Client: The target is the transcription regulator PadR N-terminal domain-containing protein from Thermotoga.

Target sequence: MRDTKGHLKFLVLHIISQQPSHGYYIMKKISQIIGAEPPSPGALYPILSSLRKQKYIETYNEGKRKVYRLTDKGRKYLEEHKEEIKKALDFAERFRVFSEICGLSLRNVVDVIFKNAKDLTPEQKKKLKHATEDFERNVYNIIYGGKNSK

Starting minibinder: SVQKLINIAVTTAERLLEQGNPRAARIVLEKGLRYIAEAAADDELDEEAFEDFLEDLVAELEEQ

Folding the sequences together gives this model.
Amino acid sequence: MRDTKGHLKFLVLHIISQQPSHGYYIMKKISQIIGAEPPSPGALYPILSSLRKQKYIETYNEGKRKVYRLTDKGRKYLEEHKEEIKKALDFAERFRVFSEICGLSLRNVVDVIFKNAKDLTPEQKKKLKHATEDFERNVYNIIYGGKNSK
Amino acid sequence: SVQKLINIAVTTAERLLEQGNPRAARIVLEKGLRYIAEAAADDELDEEAFEDFLEDLVAELEEQ
């Protein structure tokens, strides 16, 4: 599903609608909103190019920097898609809370296990499985309270 | 095409080397090649988008 790419498009438009913005400002602002690493340039700049070709945004130069600003067509597009903006902002807020709680640490755990998967011994696999099951149980106990207590 | 984007990145890096900025040239190549790999995987080989990215990257590096 491409909901994440669609959310990113509307976050980009939202940021530009608040003020004219250059690409690195947009990446930094998205990182702040989601509480995580910014989108890669390979994800962002094709979106900017597409939005410009559709005439939703336009550019001008401030020195060596290309600045993006919303067009009248872009403003109308945003008004017609208020629900999509709301969904993108809601997703970003949920992601920010998730990132604050465990985003970086959980990513690191997943990466370490995946990177070493082919070399894990049976004993390591057993211990890691037990640890992940304990983590899941603890999370359920914290969120739901009592349902997963024995 | 991938080759066109590679040529753009290399040309940008060569210009930075001629200007005496080997650190910026290295970063342009590293980030440019990573962009190209990601864009190729997503079938998003827009030369204009890549040029816009490199222009912004160079501006950021020169501001530092």

Consultant: The structures, and every verdict on whether binding rises, falls or holds, are computed rather than measured.

Client: Does mutating the binder's Glu44 to Tyr, Glu48 to Tyr and Glu63 to Gln reduce its affinity?

Consultant: Yes, predicted affinity decreases, so the starting design remains the parent. Tyr44, in a binder loop, still touches target Pro46 but trades a salt bridge with target Lys5 for a hydrogen bond and packing. In helix 3, positions 48 and 63 lose their salt bridges to target Arg52 and Arg65. Removing acids that face basic residues plausibly explains the decline.

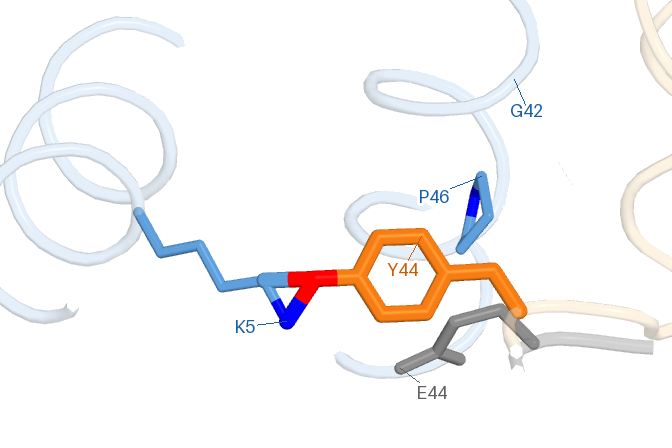
Glu44 to Tyr near target Lys5 and Pro46, with the old side chain gray, the new one orange and target residues blue. In every panel, a dashed line is a polar contact in that particular model; the text goes by what most predictions agree on, which may be fewer bonds.

Client: Is combining Tyr35 to Phe, Glu55 to Trp and Glu62 to Phe likely to strengthen binding?

Consultant: No, predicted binding is far weaker. In the parent, Tyr35 on helix 2 rests against target Pro41 and Gly42, while on helix 3 Glu55 grazes target Lys66 and Glu62 pairs with target Lys64. The variant cannot be placed reliably on the target, so its contacts cannot tell us which mutation is responsible.

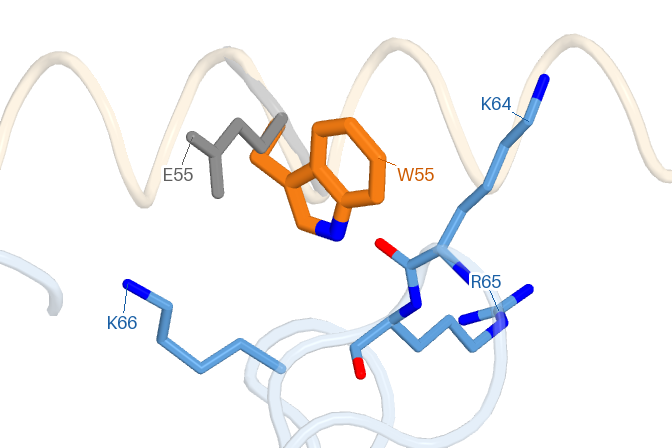
Glu55 to Trp, overlaid on the parent's pose, near target Lys64, Arg65 and Lys66.

Client: Should Tyr35 to Glu, Asp52 to Ile and Glu62 to Phe go into affinity maturation?

Consultant: No; together they are predicted to undermine binding severely. Asp52, on helix 3, normally lies against target Tyr45 and forms salt bridges with target Arg52 and Lys66, which isoleucine cannot do. That may contribute, but with other mutations present and no dependable model of the complex, the cause stays open.

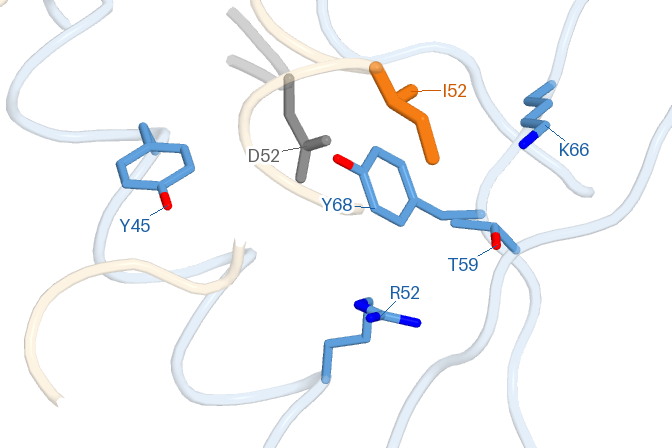
Asp52 to Ile near target Tyr45, Arg52 and Lys66.

Client: So if I introduce Tyr35 to Lys, Glu44 to Asp and Phe53 to Thr, does binding go down?

Consultant: Yes, it is expected to drop sharply, and no convincing bound arrangement emerges. The parent's Tyr35 and Phe53 both touch target Pro41, and Phe53, from helix 3, also meets target Tyr45. Exchanging both rings for polar side chains probably strips the packing from this patch.

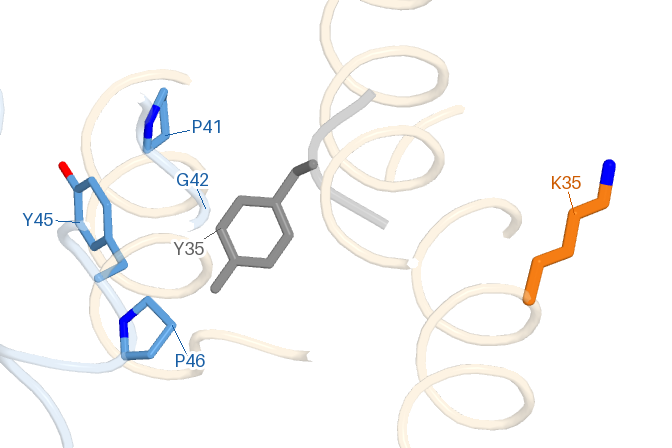
Tyr35 to Lys, overlaid on the parent's pose, near target Pro41, Gly42 and Tyr45.

Client: Do Glu55 to Lys, Glu60 to Leu and Glu63 to Val reduce affinity?

Consultant: Yes, computed affinity falls a long way, and the binder's placement becomes uncertain. In the parent, Glu60 and Glu63 both pair with target Arg65, and Glu60 also leans on target Tyr24. My inference is that helix 3 loses its charge match with the target's basic run of Lys64, Arg65 and Lys66.

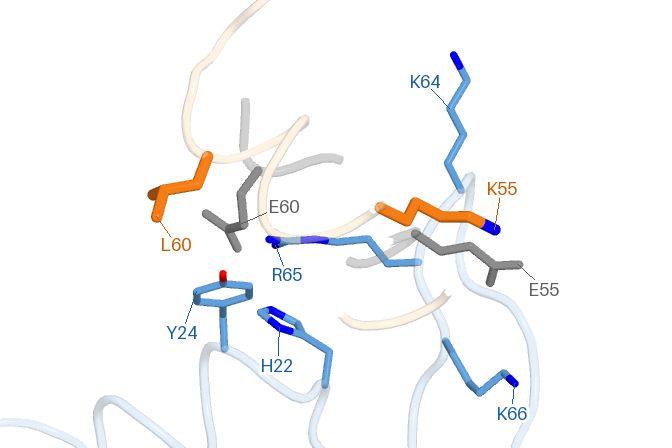
Glu60 to Leu and Glu55 to Lys near target Tyr24, Arg65 and Lys66.

Client: Are Glu48 to Met, Leu57 to Phe and Glu62 to Phe likely to strengthen binding?

Consultant: No, they are predicted to weaken it. Met48 lies against target Ser49, Arg52 and Lys53, and Phe57, also on helix 3, meets target Tyr24, which leucine only brushes. However, the salt bridges from position 48 to target Arg52 and from 62 to target Lys64 disappear. The added packing apparently fails to compensate.

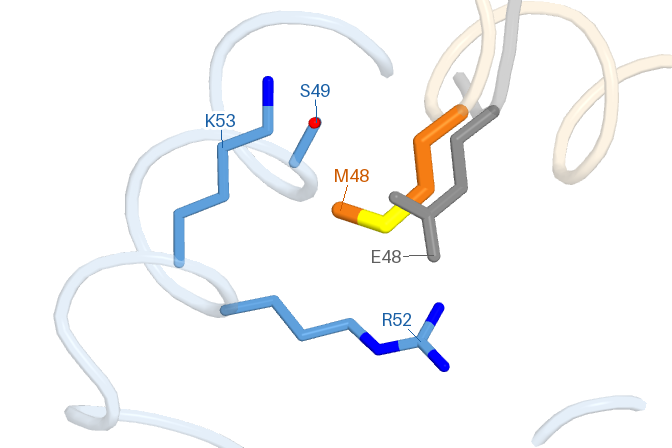
Glu48 to Met near target Ser49, Arg52 and Lys53.

Client: Should Ala59 to Val go into affinity maturation?

Consultant: Yes; it boosts predicted binding, and this variant becomes the parent. Alanine at this helix 3 position touches only target Lys64, whereas valine reaches target Arg65 too. Lysine and arginine have long hydrocarbon stems, so a slightly larger nonpolar group can plausibly nestle against them while the binder's acids engage their charged tips.

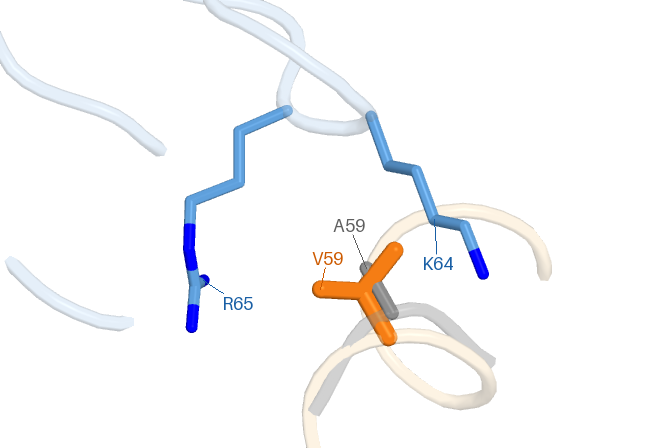
Ala59 to Val near target Lys64 and Arg65.

Client: If I now introduce Glu48 to Asp, does binding go down?

Consultant: No, predicted binding holds about steady, and the parent keeps glutamate. The shorter aspartate loses the salt bridge to target Arg52 and only skims target Ser49 and Lys53. That bridge therefore looks dispensable, at least while the negative charge remains.

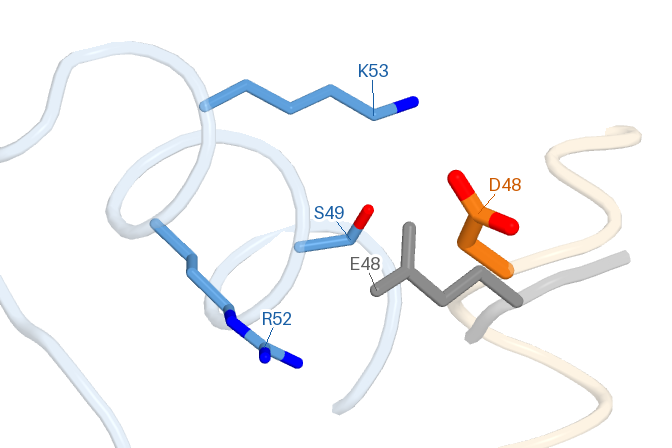
Glu48 to Asp near target Ser49, Arg52 and Lys53.

Client: Does Phe53 to Leu reduce affinity?

Consultant: Yes, modelled affinity decreases greatly. Leucine still touches target Pro41 and Tyr45, but elsewhere binder Glu38 loses its hydrogen bond to target Ser40. The broad, flat ring may seat the binder in a way that a smaller, branched side chain cannot, even with the same neighbors.

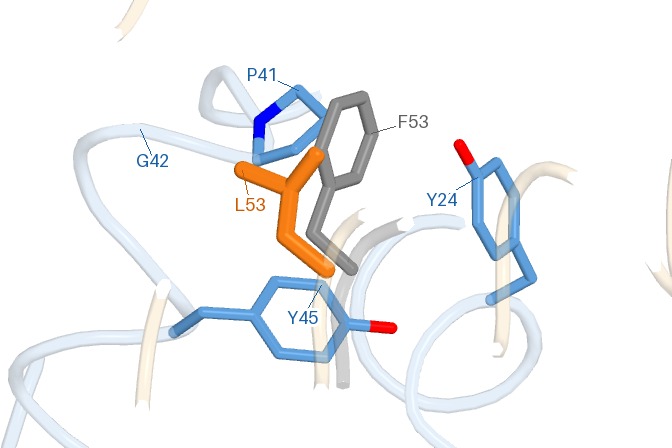
Phe53 to Leu near target Tyr24, Pro41 and Tyr45.

Client: Is Ile36 to Val likely to strengthen binding?

Consultant: No, it is predicted to be roughly neutral and is not carried forward. Neither side chain at this helix 2 position makes lasting contact with the target, which may be why trimming it matters little.

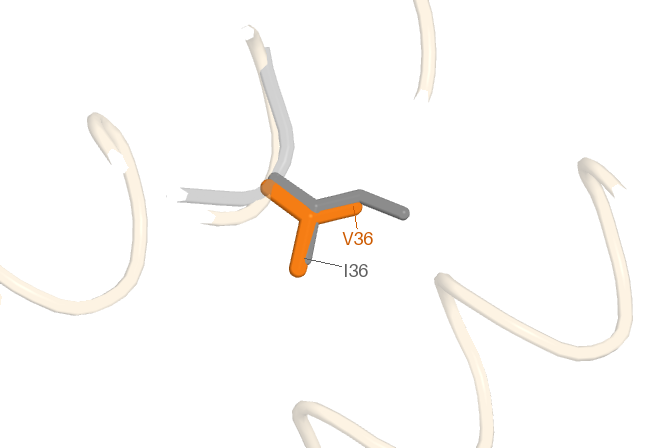
Ile36 to Val, with no target residue close enough to draw.

Client: Should Leu17 to Glu, Asp43 to Gly and Glu44 to Thr go into affinity maturation?

Consultant: Optional; predicted binding is about the same, and the parent stays. Position 17 in helix 1 and position 43 in the loop have no stable target partner before or after. In the current parent, Glu44 merely brushes target Pro46, and Thr44 sits against it more fully without an evident gain.

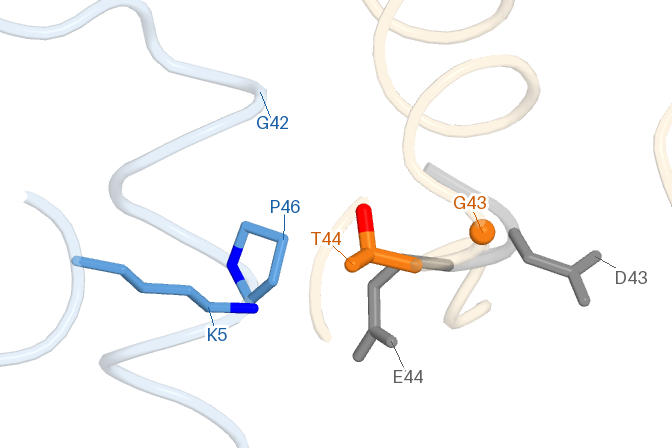
Glu44 to Thr and Asp43 to Gly, with target Lys5, Gly42 and Pro46.

Client: So if I introduce Tyr35 to Leu, Leu57 to Phe and Val59 to Gln, does binding go down?

Consultant: Yes, computed binding drops steeply. The variant gives up both the ring against target Pro41 and Gly42 and the valine against target Lys64 and Arg65. Either could matter, but the modelled complex is too uncertain to show what replaces those contacts.

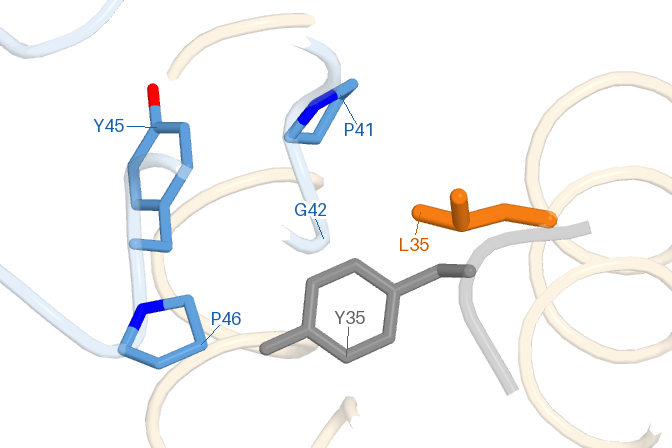
Tyr35 to Leu near target Pro41, Gly42, Tyr45 and Pro46.

Client: Does Ala49 to Met reduce affinity?

Consultant: No, predicted affinity is about level, and alanine stays. From helix 3, alanine touches target Tyr45, while methionine also reaches target Leu48, Ser49 and Tyr68. Binder Asp46 gains packing against target Ser49, but binder Asp52 and Asp56 lose theirs against target Tyr45. The gains and losses seem to cancel.

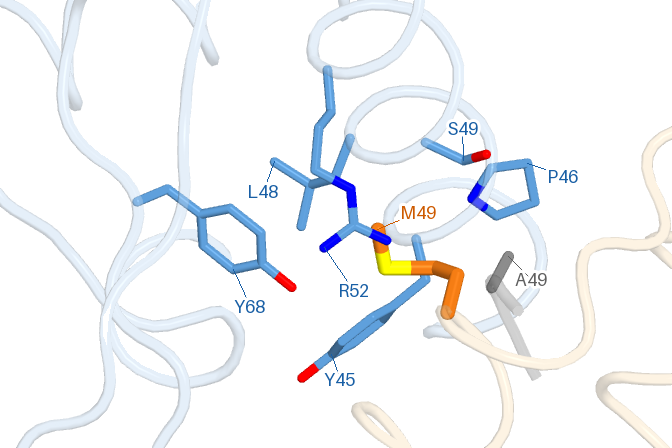
Ala49 to Met near target Tyr45, Leu48, Ser49 and Tyr68.

Client: Is Glu44 to Thr alone likely to strengthen binding?

Consultant: No, the prediction is about neutral, so the parent is unchanged. Threonine again turns a glancing contact with target Pro46 into closer packing, which appears to be worth little by itself.

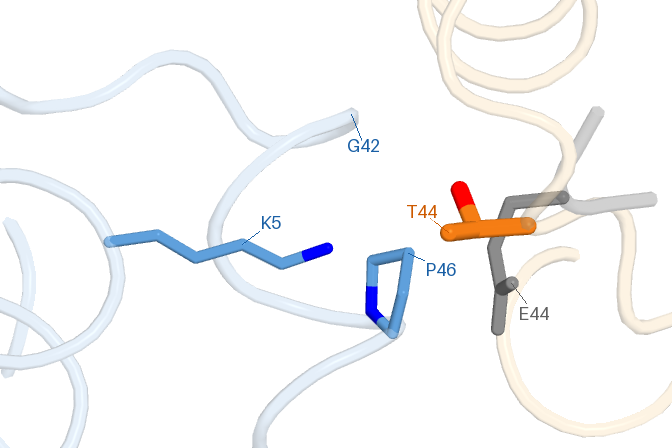
Glu44 to Thr near target Lys5, Gly42 and Pro46.

Client: Should Tyr35 to Ala, Glu38 to Arg and Ala49 to Arg go into affinity maturation?

Consultant: No; they are expected to damage binding badly, and the binder finds no trustworthy placement. Ala35 removes the ring from target Pro41 and Gly42, Arg38 replaces helix 2's hydrogen-bond partner for target Ser40, and Arg49 adds bulk where alanine meets target Tyr45. Extra positive charge may also suit this basic surface poorly, but these effects cannot be separated.

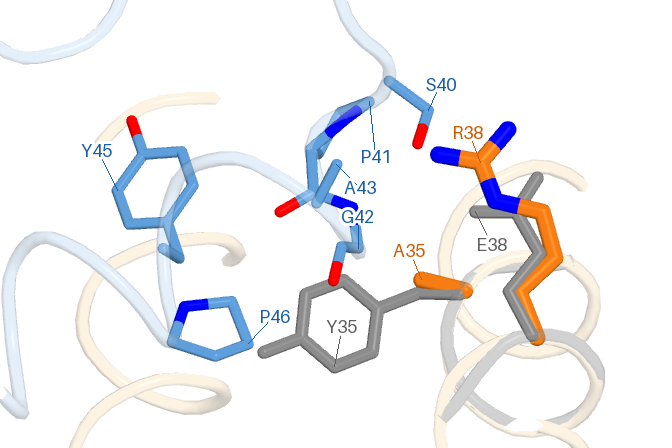
Glu38 to Arg and Tyr35 to Ala, overlaid on the parent's pose, near target Ser40, Pro41 and Gly42.

Client: If I introduce Arg34 to Ala, Tyr35 to Phe and Glu44 to Thr, does binding go down?

Consultant: No, predicted binding goes up, and this variant becomes the parent. Phe35 keeps tyrosine's contacts with target Pro41 and Gly42 and adds target Tyr45 and Pro46. Thr44 also settles against that Pro46, while position 34 in helix 2 has no lasting target contact either way.

Losing the hydroxyl may let the ring fit this patch more snugly. Still, although Glu44 to Thr is neutral alone, neither other mutation is isolated, so the credit belongs to the combination. Phe35 also appears in the much poorer variant with Trp55 and Phe62, so its company matters.

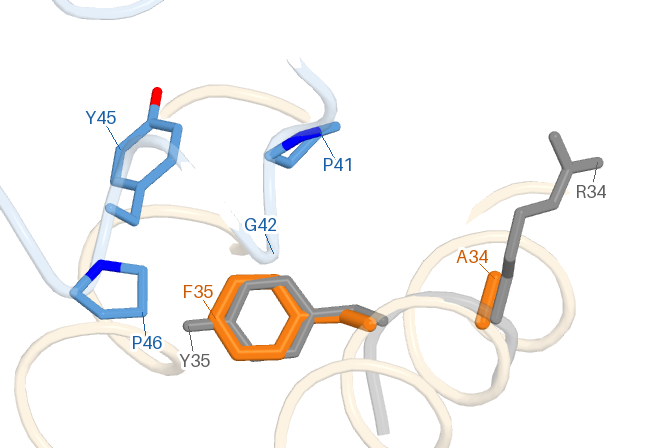
Tyr35 to Phe and Arg34 to Ala, with target Pro41, Gly42, Tyr45 and Pro46.

Client: Does Asp56 to Gly reduce affinity?

Consultant: Yes, predicted affinity decreases sharply. Asp56 rests against target Tyr24 and Tyr45 and hydrogen-bonds to the latter, and glycine keeps none of this. Those losses probably explain the result, though glycine's flexibility could also loosen helix 3.

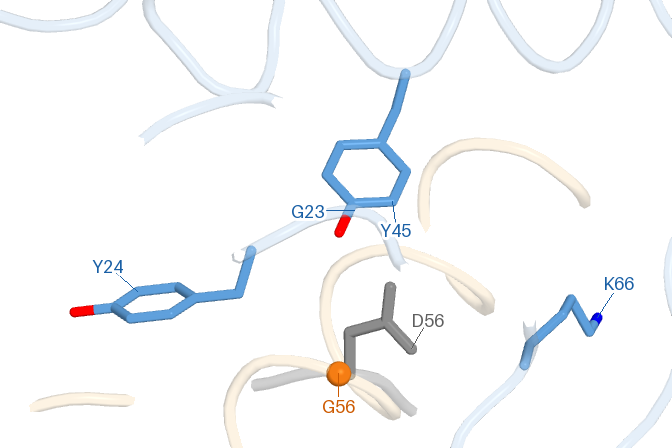
Asp56 to Gly near target Tyr24, Tyr45 and Lys66.

Client: Are Ala9 to Val, Glu18 to Arg and Glu48 to Asp likely to strengthen binding?

Consultant: No, modelled binding is much weaker. Asp48 loses the bridge to target Arg52, but that mutation alone is neutral in an earlier parent. Positions 9 and 18, in helix 1, have no persistent target contact before or after. The contacts don't explain this result; an effect on the binder's own fold is one possibility.

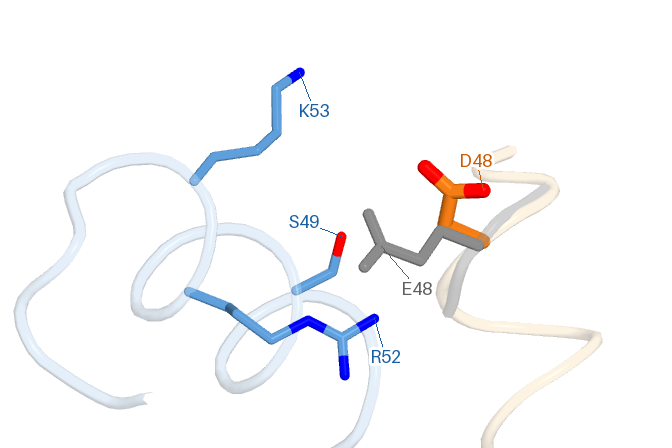
Glu48 to Asp beside target Ser49, Arg52 and Lys53.

Client: Which design is best overall?

Consultant: The one carrying Ala59 to Val together with Arg34 to Ala, Tyr35 to Phe and Glu44 to Thr. It is predicted to bind far better than the start, with a confidently modelled interface.

Final sequence: SVQKLINIAVTTAERLLEQGNPRAARIVLEKGLAFIAEAAADDTLDEEAFEDFLEDLVVELEEQ

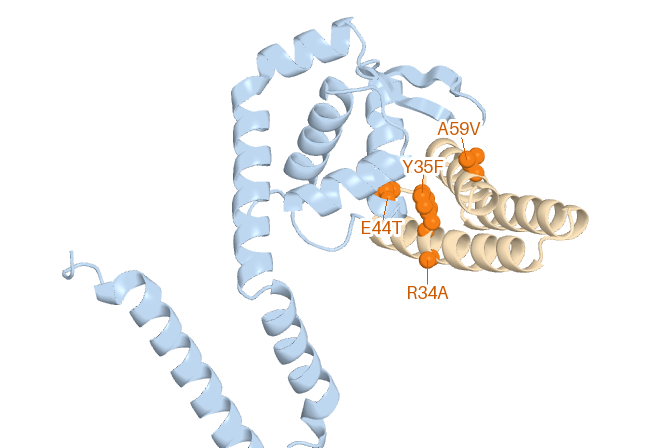
The whole final complex, with the target pale blue, the binder pale orange and side chains that differ from the start as orange spheres.

Client: What does this target want from a binder?

Consultant: The predictions favor aromatic packing flanked by acids. At the center, binder Phe35 and Phe53 cover the target's Pro41 and Tyr45, with Phe35 extending to Gly42 and Pro46. Binder Asp56 touches target Tyr24 and hydrogen-bonds to target Tyr45. Single mutations give the clearest support for the ring at 53, aspartate at 56 and a compact nonpolar valine at 59, against target Lys64 and Arg65.

Around these, the favored design pairs binder acids with target bases: Asp46 with Lys53, Glu48 with Arg52, Asp52 with Lys66, Glu62 with Lys64, and Glu60 and Glu63 with Arg65. Binder Glu38 adds a hydrogen bond to target Ser40. Their individual worth is less certain, since most change only in combinations and Asp46 is never varied. There is latitude for Val36, Thr44, Asp48 or Met49 in the binder, each about neutral alone.

The predictions argue against leucine at 53, glycine at 56, and trading several interface acids for uncharged or basic residues at once. Every variant without a ring at 35 also fares far worse, though always alongside other mutations. Added packing looks most promising where it leaves the existing contacts and charge pairs in place.